# Fitting a nanobody to the helices of Lreu_1268

The surface this nanobody covers on Lreu_1268, a UPF0342 protein from Limosilactobacillus reuteri, is almost entirely helical. It combines the hydrophobic side chains of Phe42, Phe45 and Met87 with polar Gln46 and Gln49 and a charged stretch of Glu90, Arg91 and Asp94. All the structures and binding effects described here are computed, and none has been tested in an experiment.

Target sequence: MVVNIYDTANELSRQLRETQEYQGLQKAFEALKADGDTFDTFKKFQQAQADAQHKQMTGQQPTDDEIKNIQNLAKEVSGKKVVQDLMNQERQVDSMLQQLNKTITSPIQDLYSEVMPKMPGQE

Starting nanobody: QLQLVESGGGLVQAGGSMRLSCAASGSLPSVRDGWHRQAPGKQRELVAAISSGGTIYDDSVKGRFTISRDNTKNTVYLQMNSLKVEDTAVYYCARELSRYLGLTYWGQGTQVTVSS

Co-folded model of the target and the binder:
Amino acid sequence: MVVNIYDTANELSRQLRETQEYQGLQKAFEALKADGDTFDTFKKFQQAQADAQHKQMTGQQPTDDEIKNIQNLAKEVSGKKVVQDLMNQERQVDSMLQQLNKTITSPIQDLYSEVMPKMPGQE
Amino acid sequence: QLQLVESGGGLVQAGGSMRLSCAASGSLPSVRDGWHRQAPGKQRELVAAISSGGTIYDDSVKGRFTISRDNTKNTVYLQMNSLKVEDTAVYYCARELSRYLGLTYWGQGTQVTVSS
């Protein structure tokens, strides 16, 4: 018997690119890149986070000023329409991925359903 | 514009209870909400988090603290019971807006002081 679940996963990945959810995300990302000032601020934000994460990985802590800078950049970025649109499209993709994961893992959940206690009000 | 407003902090006697609230203004979605705390001279640490996948608690608060979310009020709560002096800290709420972009928004914090 030859069962290669990863061939099916590769085909799913290929089809994901054709979904309205993915194409909406792609369009939103292109809109962010086209907003040059916002994209520059976003890159500063990502760099500040990466620097802080690197410090923590080496046993250091970001200073209070570095934390405030990250928070101010996050506030600026999250206030931009193009970023809000991007985050909304990410939610659509996440919803699709949640449904896919539920479908993929249901045989495991079905296997264990005989031994799982039922929560009150749950069917 | 997103704002996170913490409330409910203050002074409480050891063994007492306190409920923190974090009300979010605006309609920005959340992938995960959490409470962090920072005691004097210590690193900020995760206390509890809630997402569609469930809840997470730091071992030091498990069984004593409960995180919950009211989606109709866009508010996250931290119920703190059996408080100990070592729970004294500034408590910050945090909202993760995008896991892929690493975009997390933080409240200004509320002081919780537990007296012996």
């Amino acid at each position: 018997m030859v069962v290669n679940i990863y061939d099916t996963a590769n085909e799913l990945s290929r089809q994901l690119r054709e979904t309205q959810e993915y194409q909406g995300l792609q369009k939103a990302f292109e809109a962010l890149k086209a907003d040059g000032d916002t994209f520059d601020t976003f890159k500063k934000f990502q760099q500040a986070q990466a620097d802080a994460q690197h410090k923590q990985m080496t046993g250091q802590q970001p200073t209070d000023d570095e934390i405030k800078n990250i928070q101010n950049l996050a506030k600026e970025v999250s206030g931009k329409k193009v970023v809000q649109d991007l985050m909304n499209q990410e939610r659509q993709v996440d919803s699709m991925l949640q449904q896919l994961n539920k479908t993929i893992t249901s045989p495991i959940q079905d296997l264990y359903s005989e031994v799982m206690p039922k929560m009150p009000g749950q069917e | 514009q997103l704002q996170l407003v913490e409330s409910g902090g203050g002074l409480v006697q050891a063994g007492g209870s306190m409920r923190l609230s974090c009300a979010a203004s605006g309609s920005l979605p959340s992938v995960r909400d959490g409470w962090h705390r920072q005691a004097p001279g210590k690193q900020r640490e995760l206390v509890a988090a809630i997402s569609s996948g469930g809840t997470i608690y730091d071992d030091s608060v498990k069984g004593r603290f409960t995180i919950s979310r009211d989606n109709t009020k866009n508010t996250v709560y931290l119920q703190m019971n059996s408080l100990k002096v070592e729970d004294t800290a500034v408590y910050y709420c945090a909202r993760e807006l995008s896991r892929y972009l690493g975009l997390t928004y933080w409240g200004q914090g509320t002081q919780v002081t537990v007296s012996s």

Residues are numbered sequentially along each chain, not by an antibody scheme. Each candidate makes one or more swaps in the parent sequence, the best nanobody so far.

## CDR3 and the hydrophobic patch

The first candidate combines Pro29Gln, Ser98Lys and Leu101Thr, and it comes out behind in the prediction. In the parent, Pro29 in the CDR1 loop rests on target Arg91, while in CDR3, Ser98 hydrogen-bonds to target Glu90 and Leu101 lies against target Phe42. The candidate has no reliable placement, and the blame cannot be divided among its swaps.

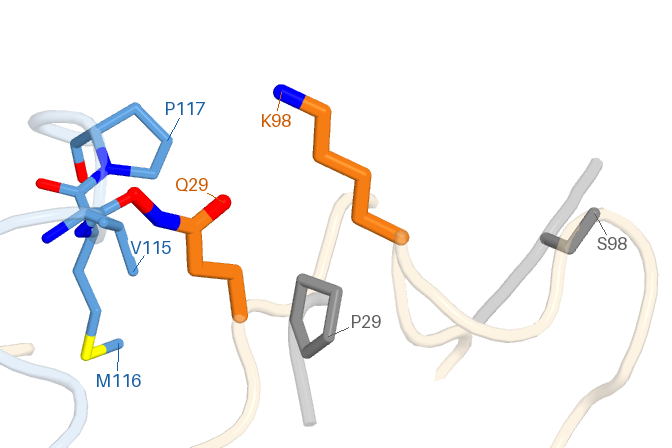
Pro29Gln and Ser98Lys near target Val115, Met116 and Pro117, with the old binder laid onto the new pose, old side chains gray, new ones orange and target residues blue. Throughout, dashed lines are the polar contacts of just the one model drawn; the text follows the consensus of the predictions, so the two can differ.

With Leu101Phe, predicted affinity rises. The ring keeps leucine's contacts with target Phe42, Leu86 and Glu90 and adds Met87, while the residue's backbone hydrogen bond moves from target Gln46 to Gln49. Binder Leu97 also gains a backbone hydrogen bond to target Arg91. A broader nonpolar side chain probably fills the patch more completely. This candidate becomes the parent sequence.

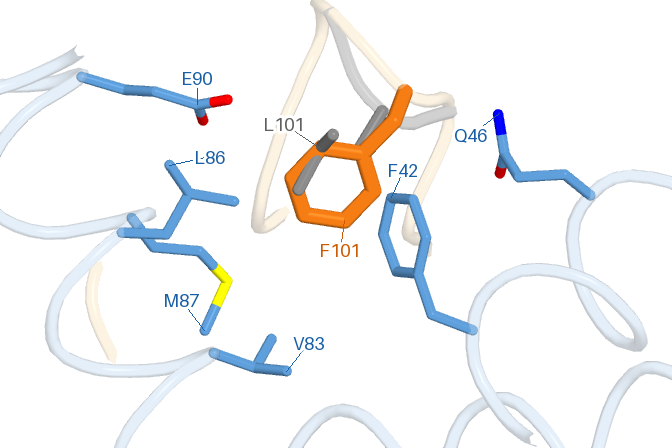
Leu101Phe among target Phe42, Leu86, Met87 and Glu90.

Leu103Phe leaves the prediction about level. Phenylalanine retains the contacts with target Phe45, Ala74, Ser78 and Met87 and also reaches Val77. New hydrogen bonds appear elsewhere, but binder Phe101 loses its bond to target Gln49, and binder Tyr105 leaves target Lys75. Gains and losses may cancel, and the parent keeps its leucine.

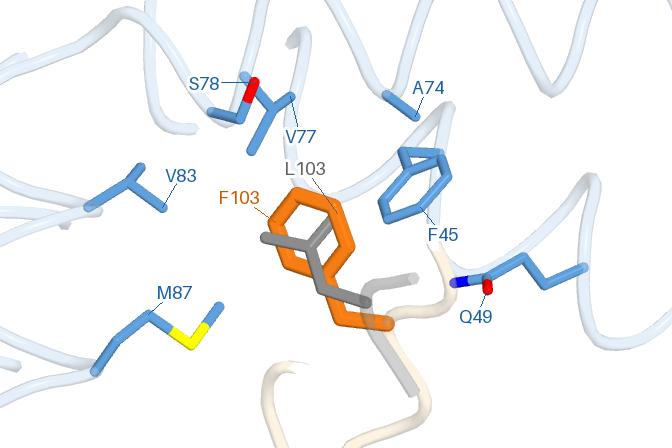
Leu103Phe beside target Phe45, Ala74, Val77, Ser78 and Met87.

Leu97Arg is strongly disfavored by the calculation. The leucine lies on target Met87 with its backbone bonded to Arg91, whereas the arginine version finds no convincing fit. A positive charge plausibly sits badly between a methionine and another arginine.

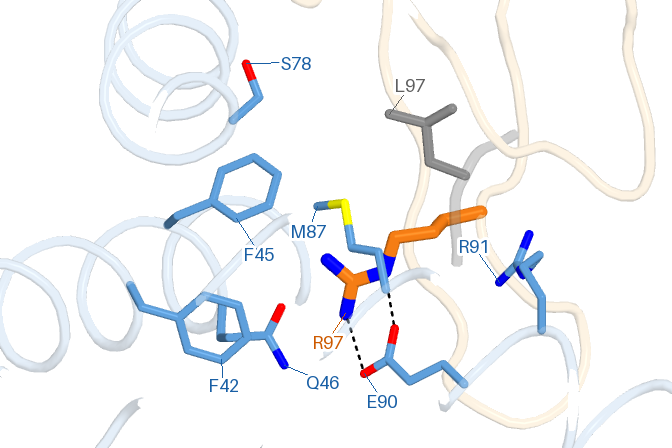
Leu97Arg with target residues including Met87, Glu90 and Arg91.

## CDR2, outside the contact area

Thr55Ala makes little difference to predicted affinity and is not kept. Neither side chain has a lasting contact with the target. Some contacts shift in other parts of the binder, with no evident net effect.

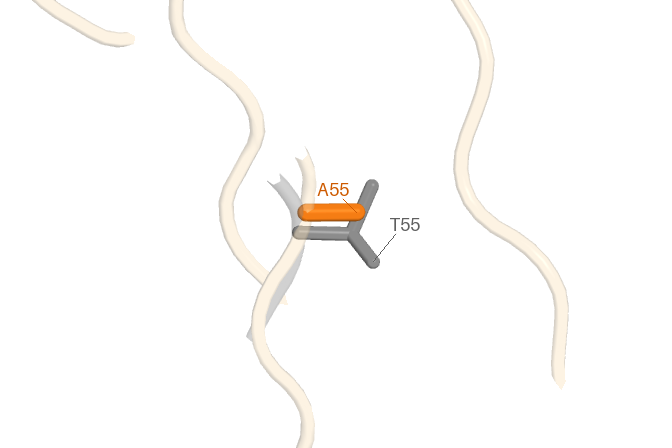
Thr55Ala, with no target residue near enough to draw.

## The middle of CDR3

Ser98Trp is expected to hurt badly. Serine nestles against target Met87 and hydrogen-bonds to Glu90, but with tryptophan the complex cannot be modelled with confidence. The large ring probably lacks room and cannot reproduce that bond.

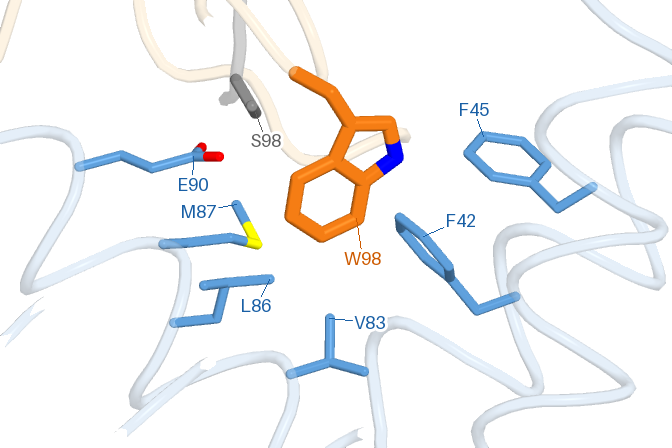
Ser98Trp amid target Phe42, Phe45, Met87 and Glu90.

Predicted affinity falls sharply with Gly102Met. Glycine's backbone hydrogen-bonds to target Gln49, and the methionine version has no dependable pose. Having no side chain, glycine may permit a turn or a close approach that methionine obstructs.

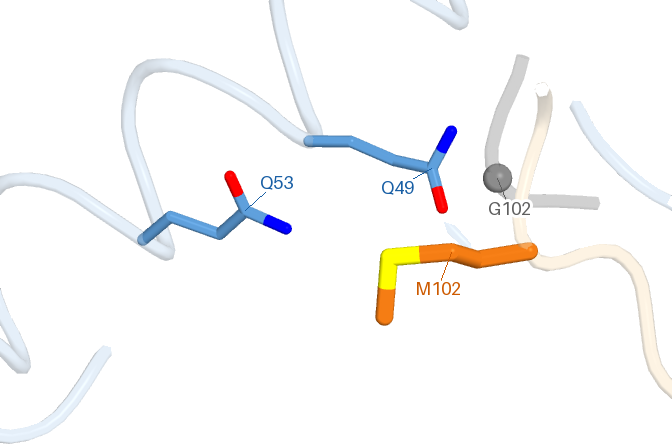
Gly102Met next to target Gln49 and Gln53.

Phe101Val comes out far behind in the prediction. The parent's ring spans target Phe42, Leu86, Met87 and Glu90, while valine yields no clear binding arrangement. Hydrophobicity alone seems insufficient, perhaps because valine lacks the reach of leucine or phenylalanine.

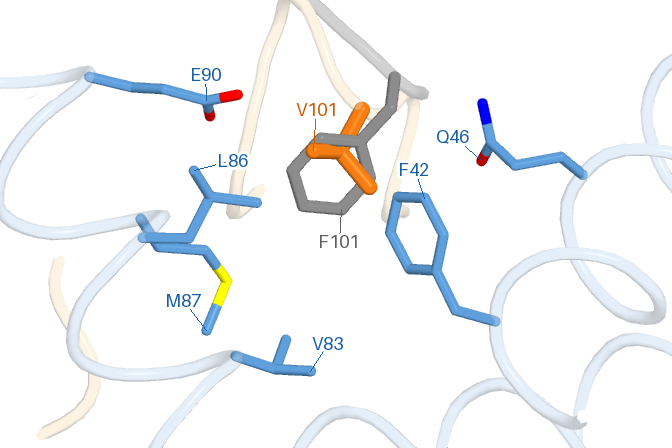
Phe101Val facing target Phe42, Leu86, Met87 and Glu90.

## The CDR1 edge

Ser30Tyr is slightly favored by the calculation and joins the parent sequence. Serine has no consistent contact, and tyrosine only grazes target Arg91. So light a touch does little to explain the gain.

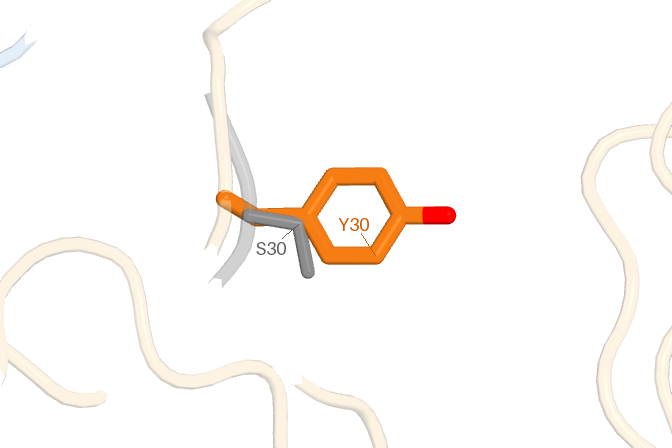
Ser30Tyr, with no target residue within drawing distance.

## The aromatic pair in CDR3

With Phe101His, predicted affinity falls. Histidine still touches target Phe42 and forms a hydrogen bond to Glu90, but gives up Leu86, Met87 and the backbone bond to Gln49. Among other shifts, binder Arg99 gains a salt bridge to target Asp94, and binder Leu97 loses its bond to target Arg91. The new polar contacts apparently fail to repay the lost nonpolar packing.

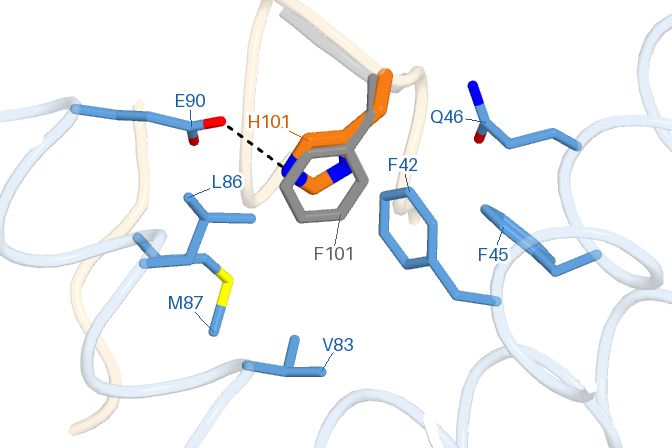
Phe101His surrounded by target Phe42, Leu86, Met87 and Glu90.

The calculation heavily disfavors Phe101Tyr. Just one added hydroxyl leaves the binder without a trustworthy pose. Where phenylalanine meets target Phe42, Leu86 and Met87, that group may be crowded or buried without a hydrogen-bond partner.

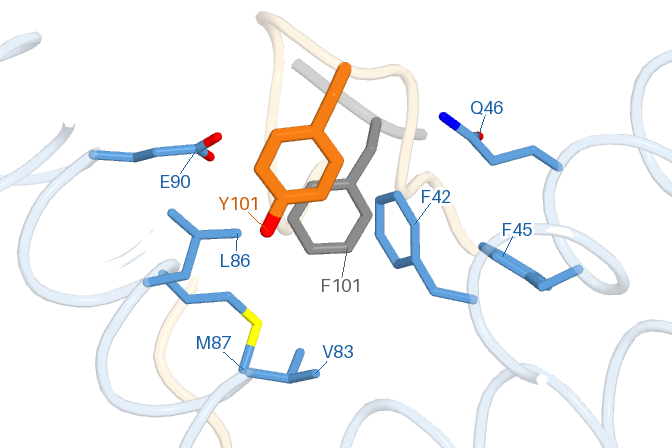
Phe101Tyr alongside target Phe42, Phe45, Leu86 and Met87.

Tyr100Arg brings a large drop in predicted affinity. Tyrosine lies across target Glu90 and Asp94 and hydrogen-bonds to the latter. Arginine looks like a natural partner for these acids, yet no credible complex emerges, suggesting that the ring's shape and hydroxyl matter more here than opposite charge.

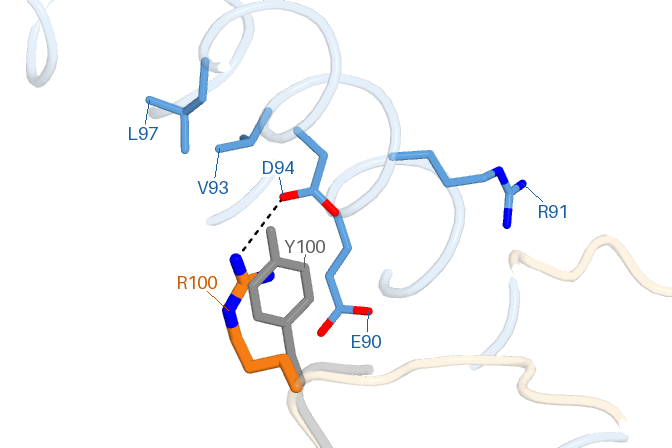
Tyr100Arg by target Glu90, Arg91, Val93, Asp94 and Leu97.

## CDR1 and CDR3 around target Met87

Together, Leu28Ile, Pro29Ser and Leu103Phe come out ahead in the prediction, and all three enter the parent sequence. Ile28 keeps leucine's contact with target Gln84 and adds Ser78 and Met87. Ser29 touches target Met87, Asn88 and Arg91, as proline does by this stage. Phe103 trades target Ala74 for Val77 and Val83.

Elsewhere, binder Arg99 forms a salt bridge with target Asp94, while binder Leu97 and Phe101 lose their packing on target Met87 and Glu90, respectively. Wider hydrophobic coverage may explain the gain, but no single swap can claim it, and Leu103Phe alone is about neutral in an earlier parent.

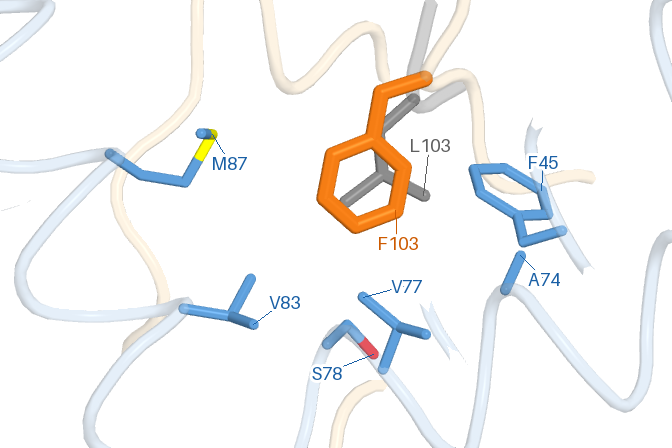
Leu103Phe, one of the three swaps, with target Phe45, Val77, Ser78, Val83 and Met87.

Ser29Gln is expected to hurt considerably. Serine sits against target Met87, Asn88 and Arg91, and with glutamine the binder's position becomes uncertain. Proline and serine are both compact, so a longer side chain may simply not fit.

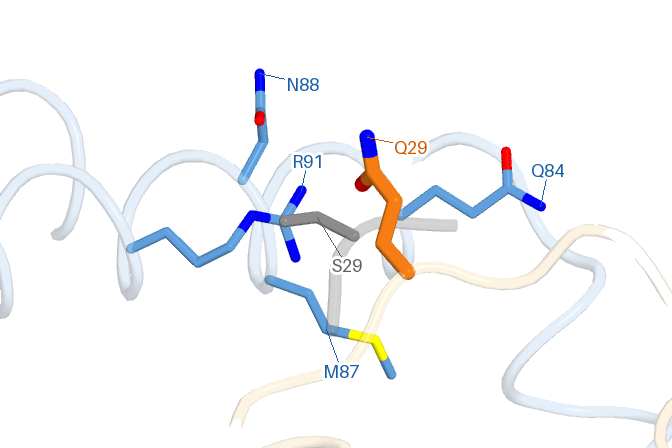
Ser29Gln near target Gln84, Met87, Asn88 and Arg91.

## The polar contacts of CDR3

Arg99Asp lands far behind the parent in the prediction. It removes the arginine that pairs with target Asp94, and no reliable pose remains. Repulsion between the two aspartates is a likely contributor.

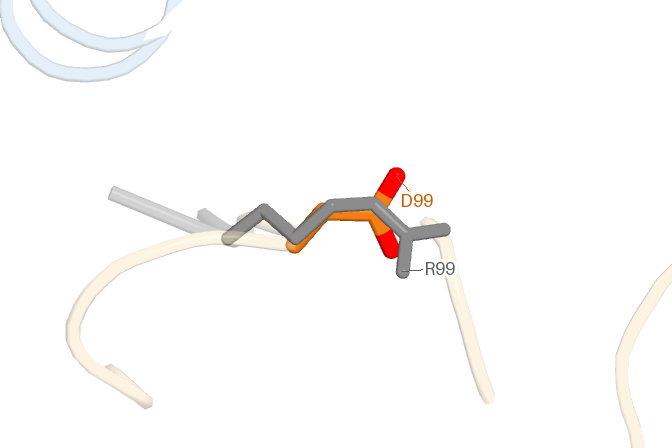
Arg99Asp, with the old binder laid onto the new pose and no target residue close enough to show.

Combining Ser29Asn, Ser98His and Gly102Asn sends predicted affinity steeply down. In the parent, both serines touch target Met87 and the glycine bonds to target Gln49, but the candidate's contacts cannot be assigned with confidence. Each swap enlarges a small residue, so crowding is plausible, though their effects cannot be separated.

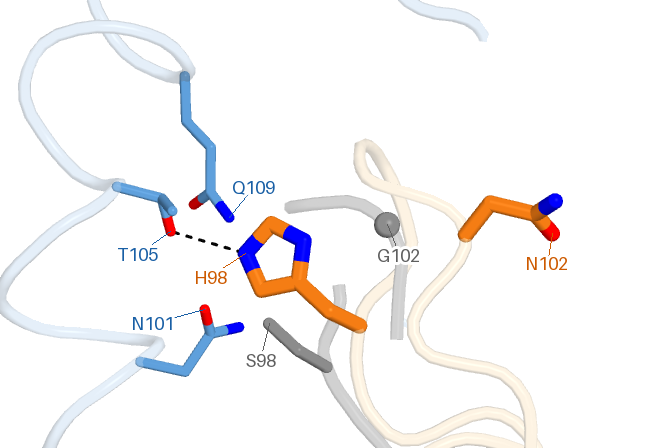
Ser98His and Gly102Asn near target Asn101, Thr105 and Gln109, with the old binder overlaid on the new pose.

Ser98Lys on its own is strongly disfavored by the calculation. Lysine could in principle pair with target Glu90, serine's hydrogen-bond partner, but the binder finds no settled position. As with tryptophan, the space beside target Met87 seems too tight.

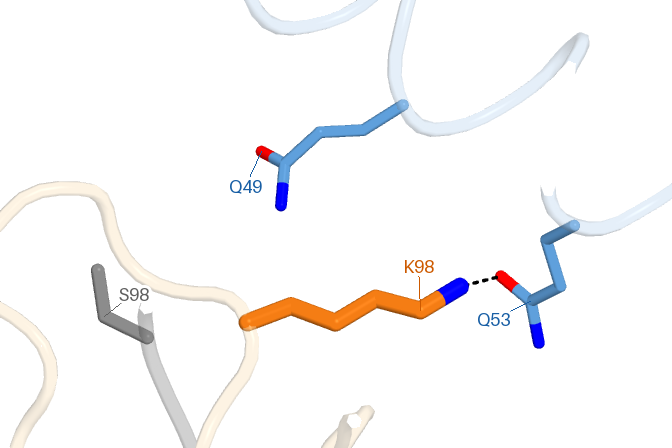
Ser98Lys near target Gln49 and Gln53, with the old binder superimposed on the new pose.

## The whole interface

The best design carries Leu28Ile, Pro29Ser, Ser30Tyr, Leu101Phe and Leu103Phe. It comes out far ahead of the starting nanobody in the prediction, although its interface is modelled with only moderate confidence.

Final nanobody: QLQLVESGGGLVQAGGSMRLSCAASGSISYVRDGWHRQAPGKQRELVAAISSGGTIYDDSVKGRFTISRDNTKNTVYLQMNSLKVEDTAVYYCARELSRYFGFTYWGQGTQVTVSS

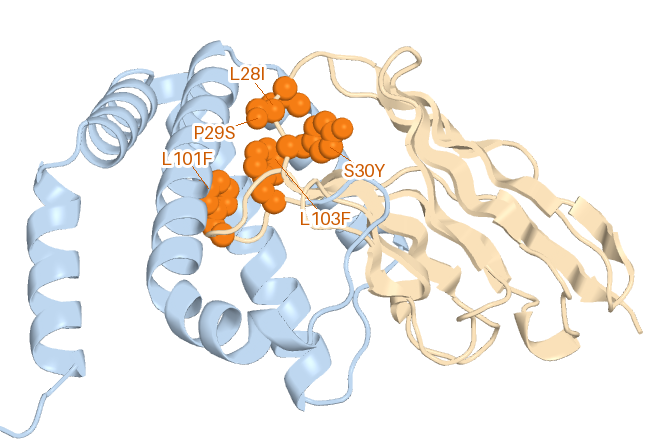
The final complex, with the target pale blue, the binder pale orange and side chains that differ from the start as orange spheres.

The predictions favor a binder that covers the target's hydrophobic patch with CDR3. At binder position 101, phenylalanine does best of the residues tried, resting on target Phe42 and Met87. Position 103 accepts leucine or phenylalanine against target Phe45, and position 97 prefers leucine to arginine. Binder Arg99 and Tyr100 engage target Asp94, while little Ser98 and Gly102 hydrogen-bond to target Glu90 and Gln49. In CDR1, the favored design has a branched hydrophobic residue at 28 and a compact one at 29, with a slight preference for tyrosine at 30.

The calculations argue against short or polar side chains at binder position 101, arginine at 97 or 100, aspartate at 99, and added bulk at 29, 98 or 102. What this target appears to want is close nonpolar packing around Met87, with small binder residues alongside that let the loops lie against its helices.